Scientist: The target is 3-mercaptopyruvate sulfurtransferase from Chryseobacterium: MTPIISAFDLKNLTENLVILDARAGKDAYHNYLIKHIKEARFIDLDKDLAEIGEDAAFGGRHPLPNIKKFGETISLLGISENSHIVVYDDKNGSNAASRTWWMLKSFGLKNVQVLDGGIQIAEKEGLKFSSGEETFQKSELLKTKNWLLPISSL

The starting design is a 77-residue minibinder: MKLRPRYSGPATVAYEIDGEKFLVEVTTEEELERVVEEVEERVEENPDVEVTFNVFFADGSVQMQHRDGEEWELLID

Predicted structure:
């Protein structure tokens, strides 16, 4: 699966779709409540990392949070093994969306893409938008023993 | 196009090649270049392999390059 999906192709996805709004920063959740791609669910990696004490205690610079805590976040977002996940931000994927994408793949999720052009291109290309919180069902907790990392590094 | 990430400060390189994922901390341009050389050697040995190469900078910015067959493509910068 290619890492990038166009707004045109996203419009045509229906099966097992989960859209994640990964905008970051102090106003991110407020901006999500004002306007987000219809049915998109908010994920805040900075807050999730800051709430994971062990990784935060080591400086919070690791791209991977505590795996148990991340698994709980995935369940709360209603993501399952067969979900088709599309992540966007407001920096054309060059910020939190790509980090979210890599974390999800490293957790073991297979069908993950970043929205090309972010929220700005989605609006230009006529995707539907909503305000406020979205309602969705949580999923069962996925069992992951370890991040999918190499046996060795340099 | 070649695999040529820019270096703009301390970063984590996260790449996937042949279904395997790698995570390498880099703090100099020379360290980043060494990771690039390793990836290109793997590609020379198996030119059909799909590769995704990500540089996660400490300031939160990202570069993503992807190879699926013949050429590297800059997807995110």
């Amino acid at each position: 699966m290619t890492p990038i999906i166009s707004a045109f192709d996203l419009k045509n996805l229906t099966e097992n779709l989960v859209i994640l709004d990964a905008r970051a920063g102090k106003d991110a959740y407020h901006n999500y409540l004002i306007k987000h791609i219809k049915e998109a669910r908010f994920i805040d990696l900075d807050k999730d990392l800051a709430e994971i004490g062990e990784d935060a205690a080591f400086g919070g610079r690791h791209p991977l949070p505590n795996i148990k805590k991340f698994g709980e976040t995935i369940s709360l977002l209603g993501i399952s093994e067969n979900s088709h996940i599309v992540v966007y931000d407001d920096k054309n994927g060059s910020n939190a969306a790509s980090r979210t994408w890599w974390m999800l793949k490293s957790f073991g999720l297979k069908n993950v893409q970043v929205l090309d052009g972010g929220i700005q291109i989605a609006e230009k290309e006529g995707l539907k938008f909503s305000s406020g919180e979205e309602t969705f069902q949580k999923s069962e907790l996925l069992k992951t023993k370890n991040w999918l990392l190499p046996i060795s590094s340099l | 196009m070649k695999l040529r990430p820019r270096y703009s400060g301390p970063a984590t390189v996260a790449y996937e090649i042949d279904g395997e994922k790698f995570l390498v901390e880099v703090t100099t341009e020379e360290e980043l270049e060494r990771v690039v050389e390793e990836v290109e050697e793997r590609v020379e040995e198996n030119p059909d392999v799909e590769v995704t190469f990500n540089v996660f900078f400490a300031d939160g910015s990202v570069q993503m390059q992807h190879r699926d067959g013949e050429e590297w493509e800059l997807l995110i910068d």

Where do they meet?

Colleague: The binder's sheet lies against the target's helical residues Ser98, Arg99, Trp101, Trp102 and Lys105. Around them, target loops contribute Pro3, Ile4, Ser94, Leu148 and Leu149. The structures are model-generated and the binding effects are predicted from them, so neither is measured. Each trial alters the reference, meaning the best design so far.

Scientist: What happens with valine in place of Ile76?

Colleague: It underperforms in silico. On binder strand 5, isoleucine rests against the target's Ile4, Gly93 and Ser94. Valine is a carbon shorter and may fill that space less well, though its placement is uncertain.

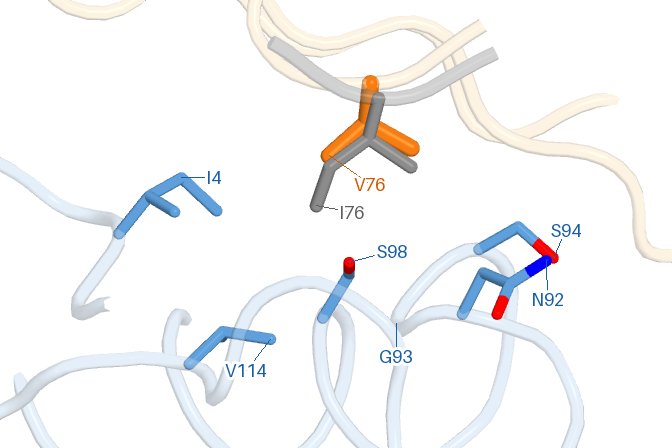
Valine (orange) in place of Ile76 (gray), with target residues including Ile4, Gly93 and Ser94 in blue. In every panel, a dashed line is a polar contact in that particular model; a bond that most other predictions lack is treated as absent in the text.

Scientist: And methionine in place of His66?

Colleague: That is a far poorer predicted binder. The histidine, on strand 4, lies against target Pro3. A flat ring may suit proline better than a flexible chain, but the variant cannot be positioned reliably.

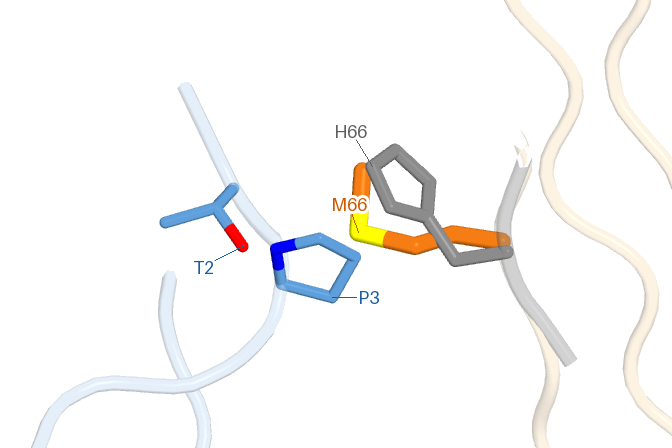
Methionine in place of His66, overlaid on the earlier pose beside target Thr2 and Pro3.

Scientist: What about phenylalanine in place of Ile76?

Colleague: It performs about the same in silico, so isoleucine stays. The ring keeps the old contacts and reaches target Asn92 and Val114, while binder Phe56 loses target Ser98. The gain and loss may cancel.

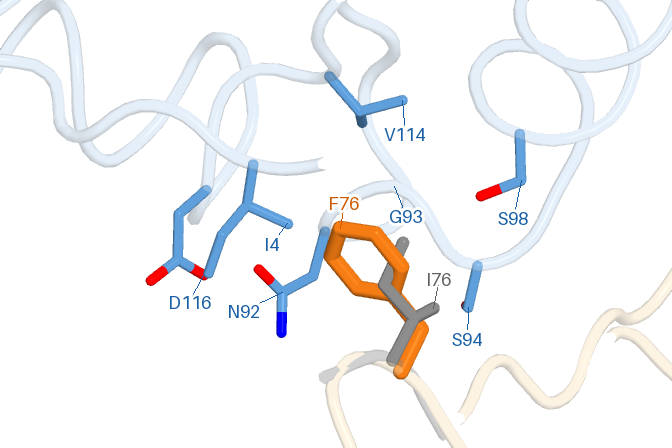
Phenylalanine in place of Ile76, near target Ile4, Asn92, Ser94 and Val114.

Scientist: Serine in place of Gly60?

Colleague: It underperforms heavily in silico. This strand 4 glycine only grazes target Ser94, Asn95 and Arg99, and the variant has no dependable pose, so the contacts leave the drop unexplained.

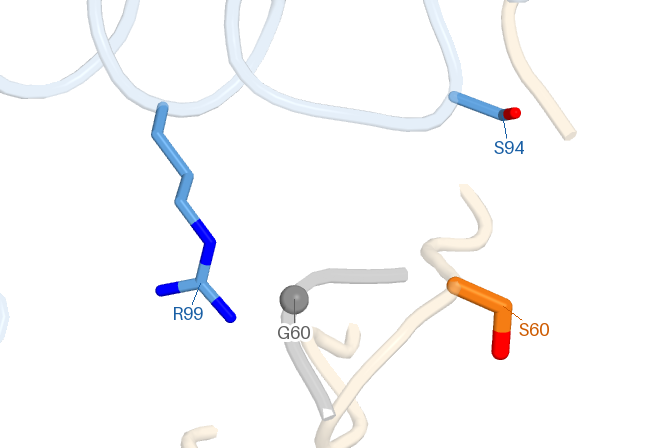
Serine in place of Gly60, overlaid on the earlier pose near target Ser94 and Arg99.

Scientist: How does alanine in place of Phe56 fare?

Colleague: The result is a much poorer predicted binder. From strand 3, phenylalanine covers target Ser98, Arg99 and Trp102. The new arrangement is uncertain, but a methyl group probably cannot span that surface.

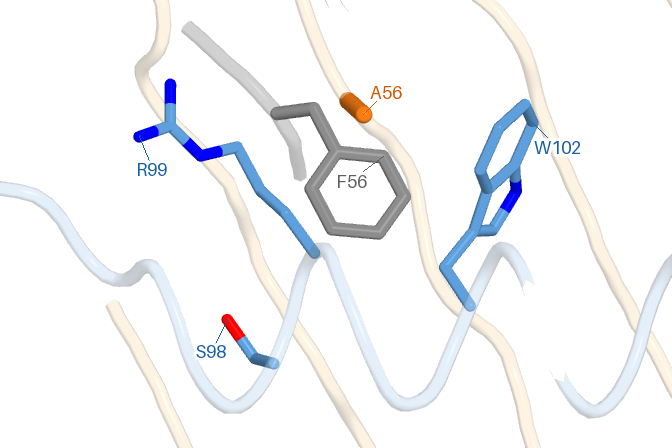
Alanine in place of Phe56, facing target Ser98, Arg99 and Trp102.

Scientist: And tyrosine in place of Thr52?

Colleague: In silico, it underperforms by a wide margin. Threonine on strand 3 sits against target Trp101. Tyrosine may be too bulky there, although no trustworthy pose confirms that.

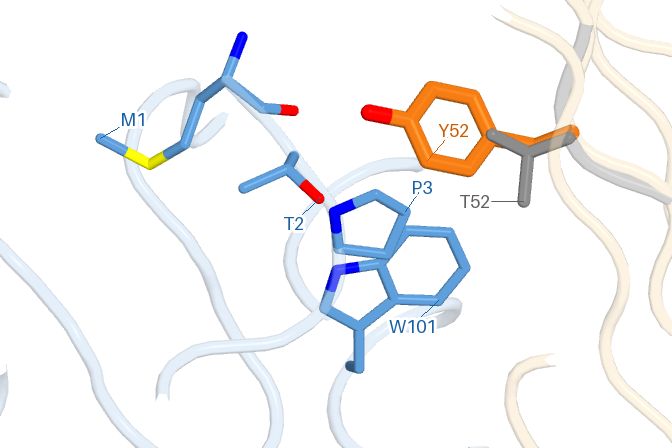
Tyrosine in place of Thr52, overlaid on the earlier pose by target Pro3 and Trp101.

Scientist: What about tyrosine in place of both Val24 and Leu75?

Colleague: Together they make a far poorer predicted binder. Val24 on strand 2 touches target Leu154, and Leu75 on strand 5 touches target Pro3 and Ile4. Larger rings might crowd these nonpolar contacts, but the pose is unresolved and neither substitution can be blamed alone.

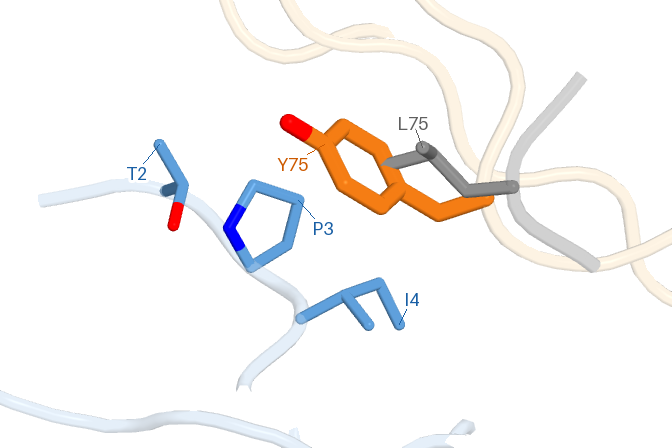
Tyrosine in place of Leu75, beside target Thr2, Pro3 and Ile4.

Scientist: Aspartate in place of Thr12, with leucine in place of Lys21?

Colleague: The pair outperforms the reference in silico, and both carry forward. On strand 1, threonine skims target Pro63, whereas aspartate meets target His62. On strand 2, leucine keeps target Leu148 and trades Lys105 and Ser106 for Trp102. Elsewhere, binder Thr52 gains target Pro3, and binder Met64 loses target Trp101. Covering tryptophan and removing a positive charge beside target Lys105 could both help, but the trial cannot separate the substitutions.

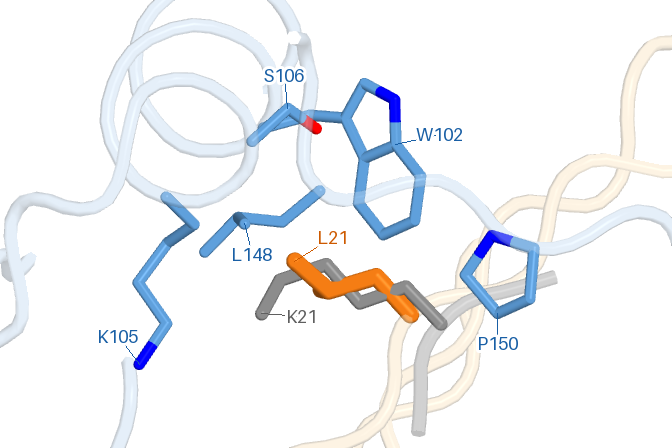
Leucine in place of Lys21, among target Trp102, Lys105, Ser106 and Leu148.

Scientist: What does leucine in place of Phe56 do?

Colleague: It gives a poorer predicted binder. Leucine retains target Arg99 but loses Ser98 and Trp102, and binder Ile76 loses target Ile4. Taken with alanine, this suggests that the ring's breadth matters beyond simply being nonpolar.

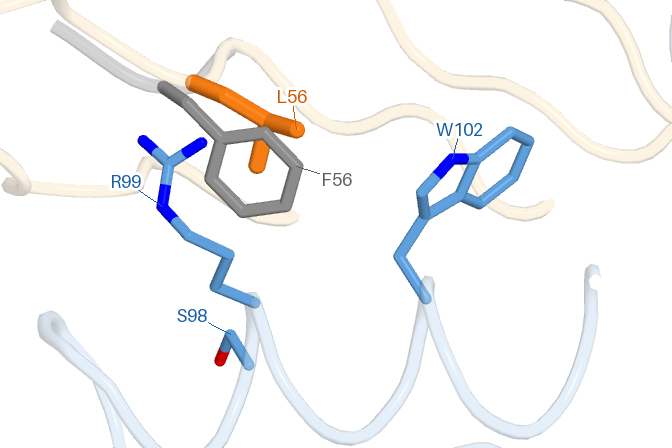
Leucine in place of Phe56, opposite target Ser98, Arg99 and Trp102.

Scientist: And glutamate in place of Leu23?

Colleague: This is a better predicted binder and becomes the reference. Either side chain reaches from strand 2 to target Leu149. Binder Leu21 now adds target Ser106, and binder Met64 regains target Trp101. Glutamate's methylenes may preserve the packing while its charged tip suits partly exposed surroundings.

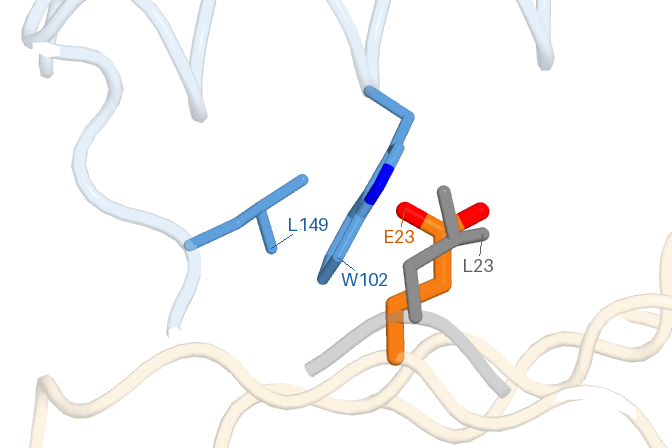
Glutamate in place of Leu23, near target Trp102 and Leu149.

Scientist: Isoleucine in place of Ala14?

Colleague: It underperforms sharply in silico. Both residues touch target Trp102 from strand 1, but the hydrogen bond from binder Phe57's backbone to target Arg99 disappears. The extra bulk may push the sheet out of position.

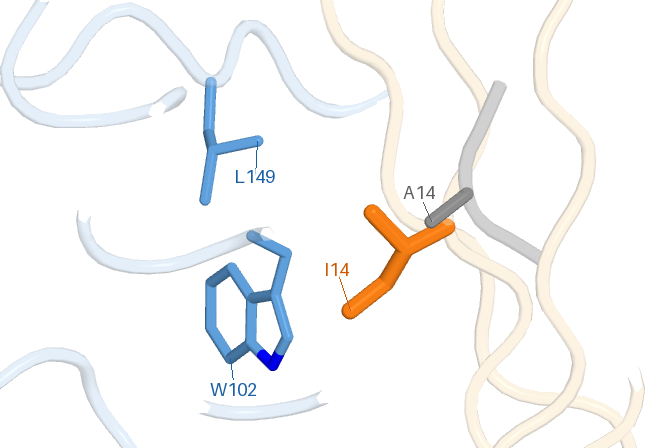
Isoleucine in place of Ala14, with target Trp102 and Leu149.

Scientist: How about phenylalanine in place of Leu21?

Colleague: Predicted binding is essentially unchanged, and leucine stays. The ring keeps target Trp102, Lys105 and Ser106 and adds Leu148 and Leu149, so wider contact need not bring a gain.

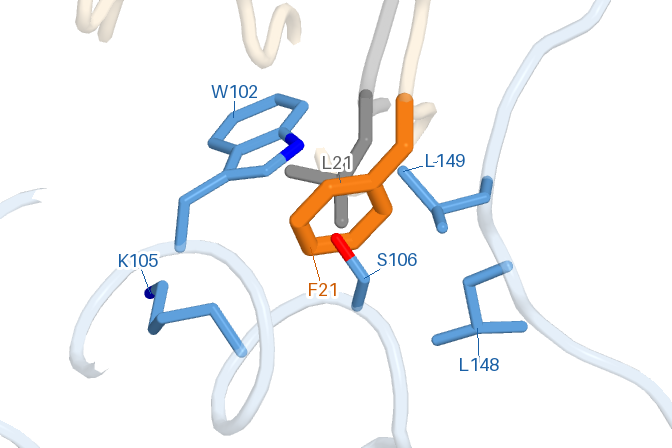
Phenylalanine in place of Leu21, among target Trp102, Lys105, Ser106, Leu148 and Leu149.

Scientist: And isoleucine in place of Glu23?

Colleague: A poorer predicted binder results. Glutamate rests on target Leu149, whereas isoleucine only brushes it and its surroundings, and binder Leu21 loses target Ser106. Branching next to the backbone may fit awkwardly here.

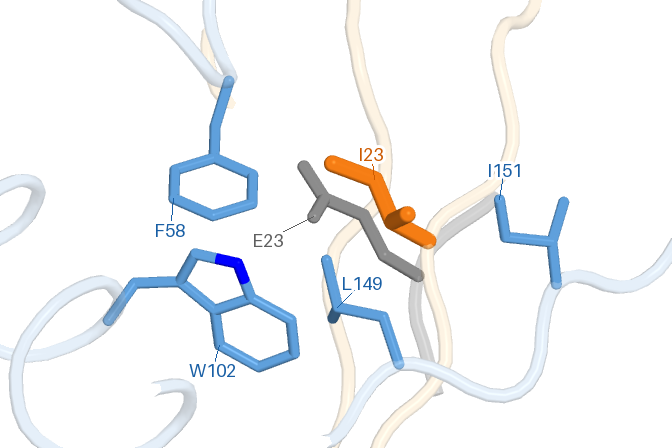
Isoleucine in place of Glu23, near target Phe58, Trp102, Leu149 and Ile151.

Scientist: What happens with glutamine in place of Ile76?

Colleague: It underperforms in silico. Glutamine keeps target Ile4 and hydrogen-bonds to target Ser98. Binder Glu50 also bonds to the backbone of target Met1, and binder Asn54 gains target Trp101. However, binder Leu21 loses target Ser106, and binder Phe57 loses its bond to target Arg99. The new bonds may not repay those losses and the cost of taking an amide out of water.

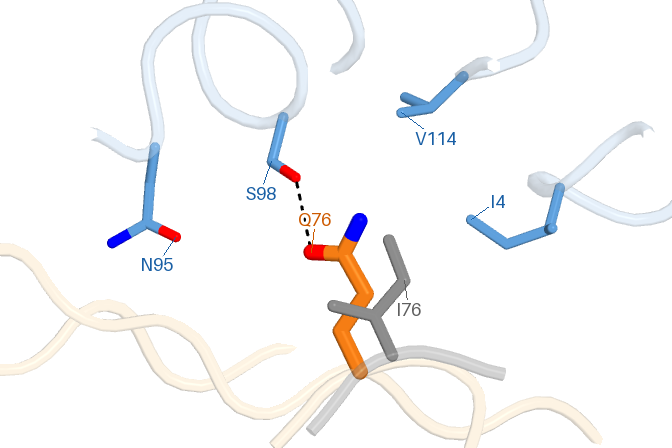
Glutamine in place of Ile76, beside target Ile4, Asn95, Ser98 and Val114.

Scientist: Histidine in place of Met64?

Colleague: That makes a much poorer predicted binder. Methionine on strand 4 bridges target Pro3, Ile4 and Trp101. Histidine misses Ile4, and binder Thr52 loses target Pro3. A rigid, polar ring probably adapts less well to this nonpolar patch.

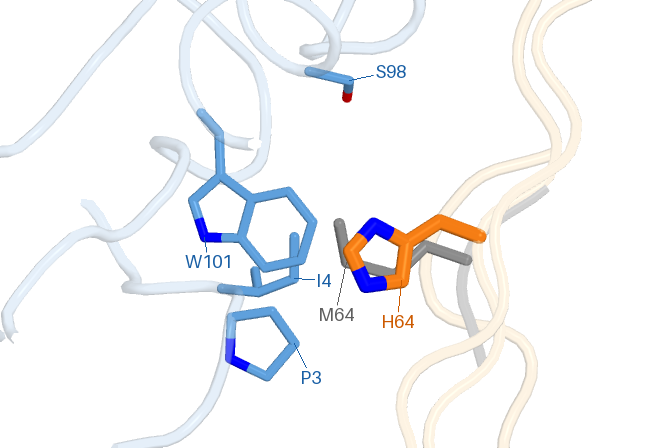
Histidine in place of Met64, facing target Pro3, Ile4 and Trp101.

Scientist: And leucine in place of Asn54?

Colleague: It outperforms the reference in silico and is kept. Asparagine on strand 3 hardly reaches target Trp101 and Trp102, while leucine settles against both. A similarly sized nonpolar side chain plausibly suits those rings, enough to offset binder Phe57 losing its bond to target Arg99 and binder Met64 losing target Trp101.

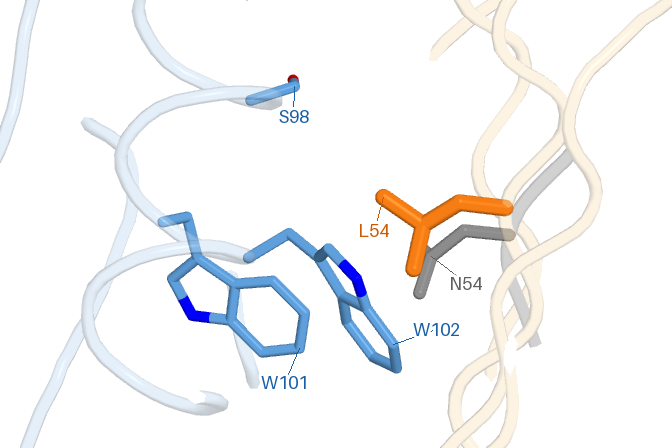
Leucine in place of Asn54, with target Ser98, Trp101 and Trp102.

Scientist: What about asparagine in place of Gly60?

Colleague: It roughly ties in silico, so glycine stays. Both only skim target Ser94 and Asn95. Glycine is therefore not essential in this reference, and the contacts do not explain why serine fares so differently in the starting design.

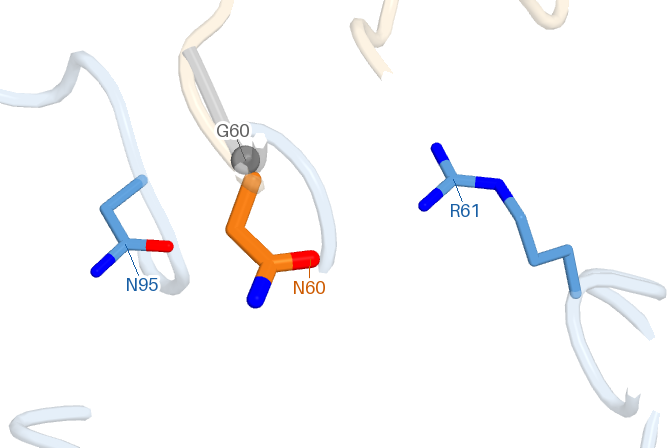
Asparagine in place of Gly60, near target Arg61 and Asn95.

Scientist: Which design comes out best?

Colleague: The one carrying Asp12, Leu21, Glu23 and Leu54, a far better predicted binder than the start. In its confidently modelled interface, binder Asp12 lies against target Phe58, and binder Glu23 hydrogen-bonds to target Trp102. Its sequence is: MKLRPRYSGPADVAYEIDGELFEVEVTTEEELERVVEEVEERVEENPDVEVTFLVFFADGSVQMQHRDGEEWELLID

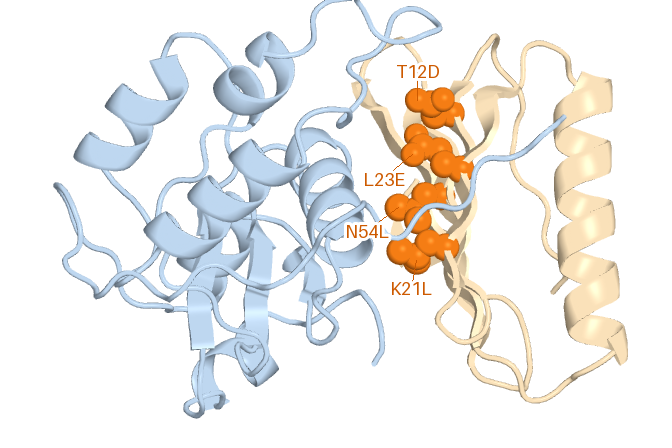
The final complex, with the target pale blue, the binder pale orange and side chains that differ from the start as orange spheres.

Scientist: So what does this target want from a binder?

Colleague: The predictions favor closely fitted, largely nonpolar cover for target Trp101 and Trp102. On the binder, that means a broad ring at 56, leucine at 54, leucine or phenylalanine at 21, and small residues at 14 and 52. Glutamate is favored at 23, while aspartate at 12 is supported only alongside Leu21.

Binder Met64, His66, Leu75 and Ile76 cover the target's Pro3 and Ile4 patch, with phenylalanine also tolerated at 76. Binder Val62 pairs backbone to backbone with target Ser94, though no trial varies it.

The predictions argue against shrinking binder positions 56 or 76, enlarging 14 or 52, or putting tyrosines at 24 and 75 together. They also disfavor isoleucine at 23, serine at 60, histidine at 64, methionine at 66 and glutamine at 76. Matching each spot's size and polarity appears to matter more than adding contacts.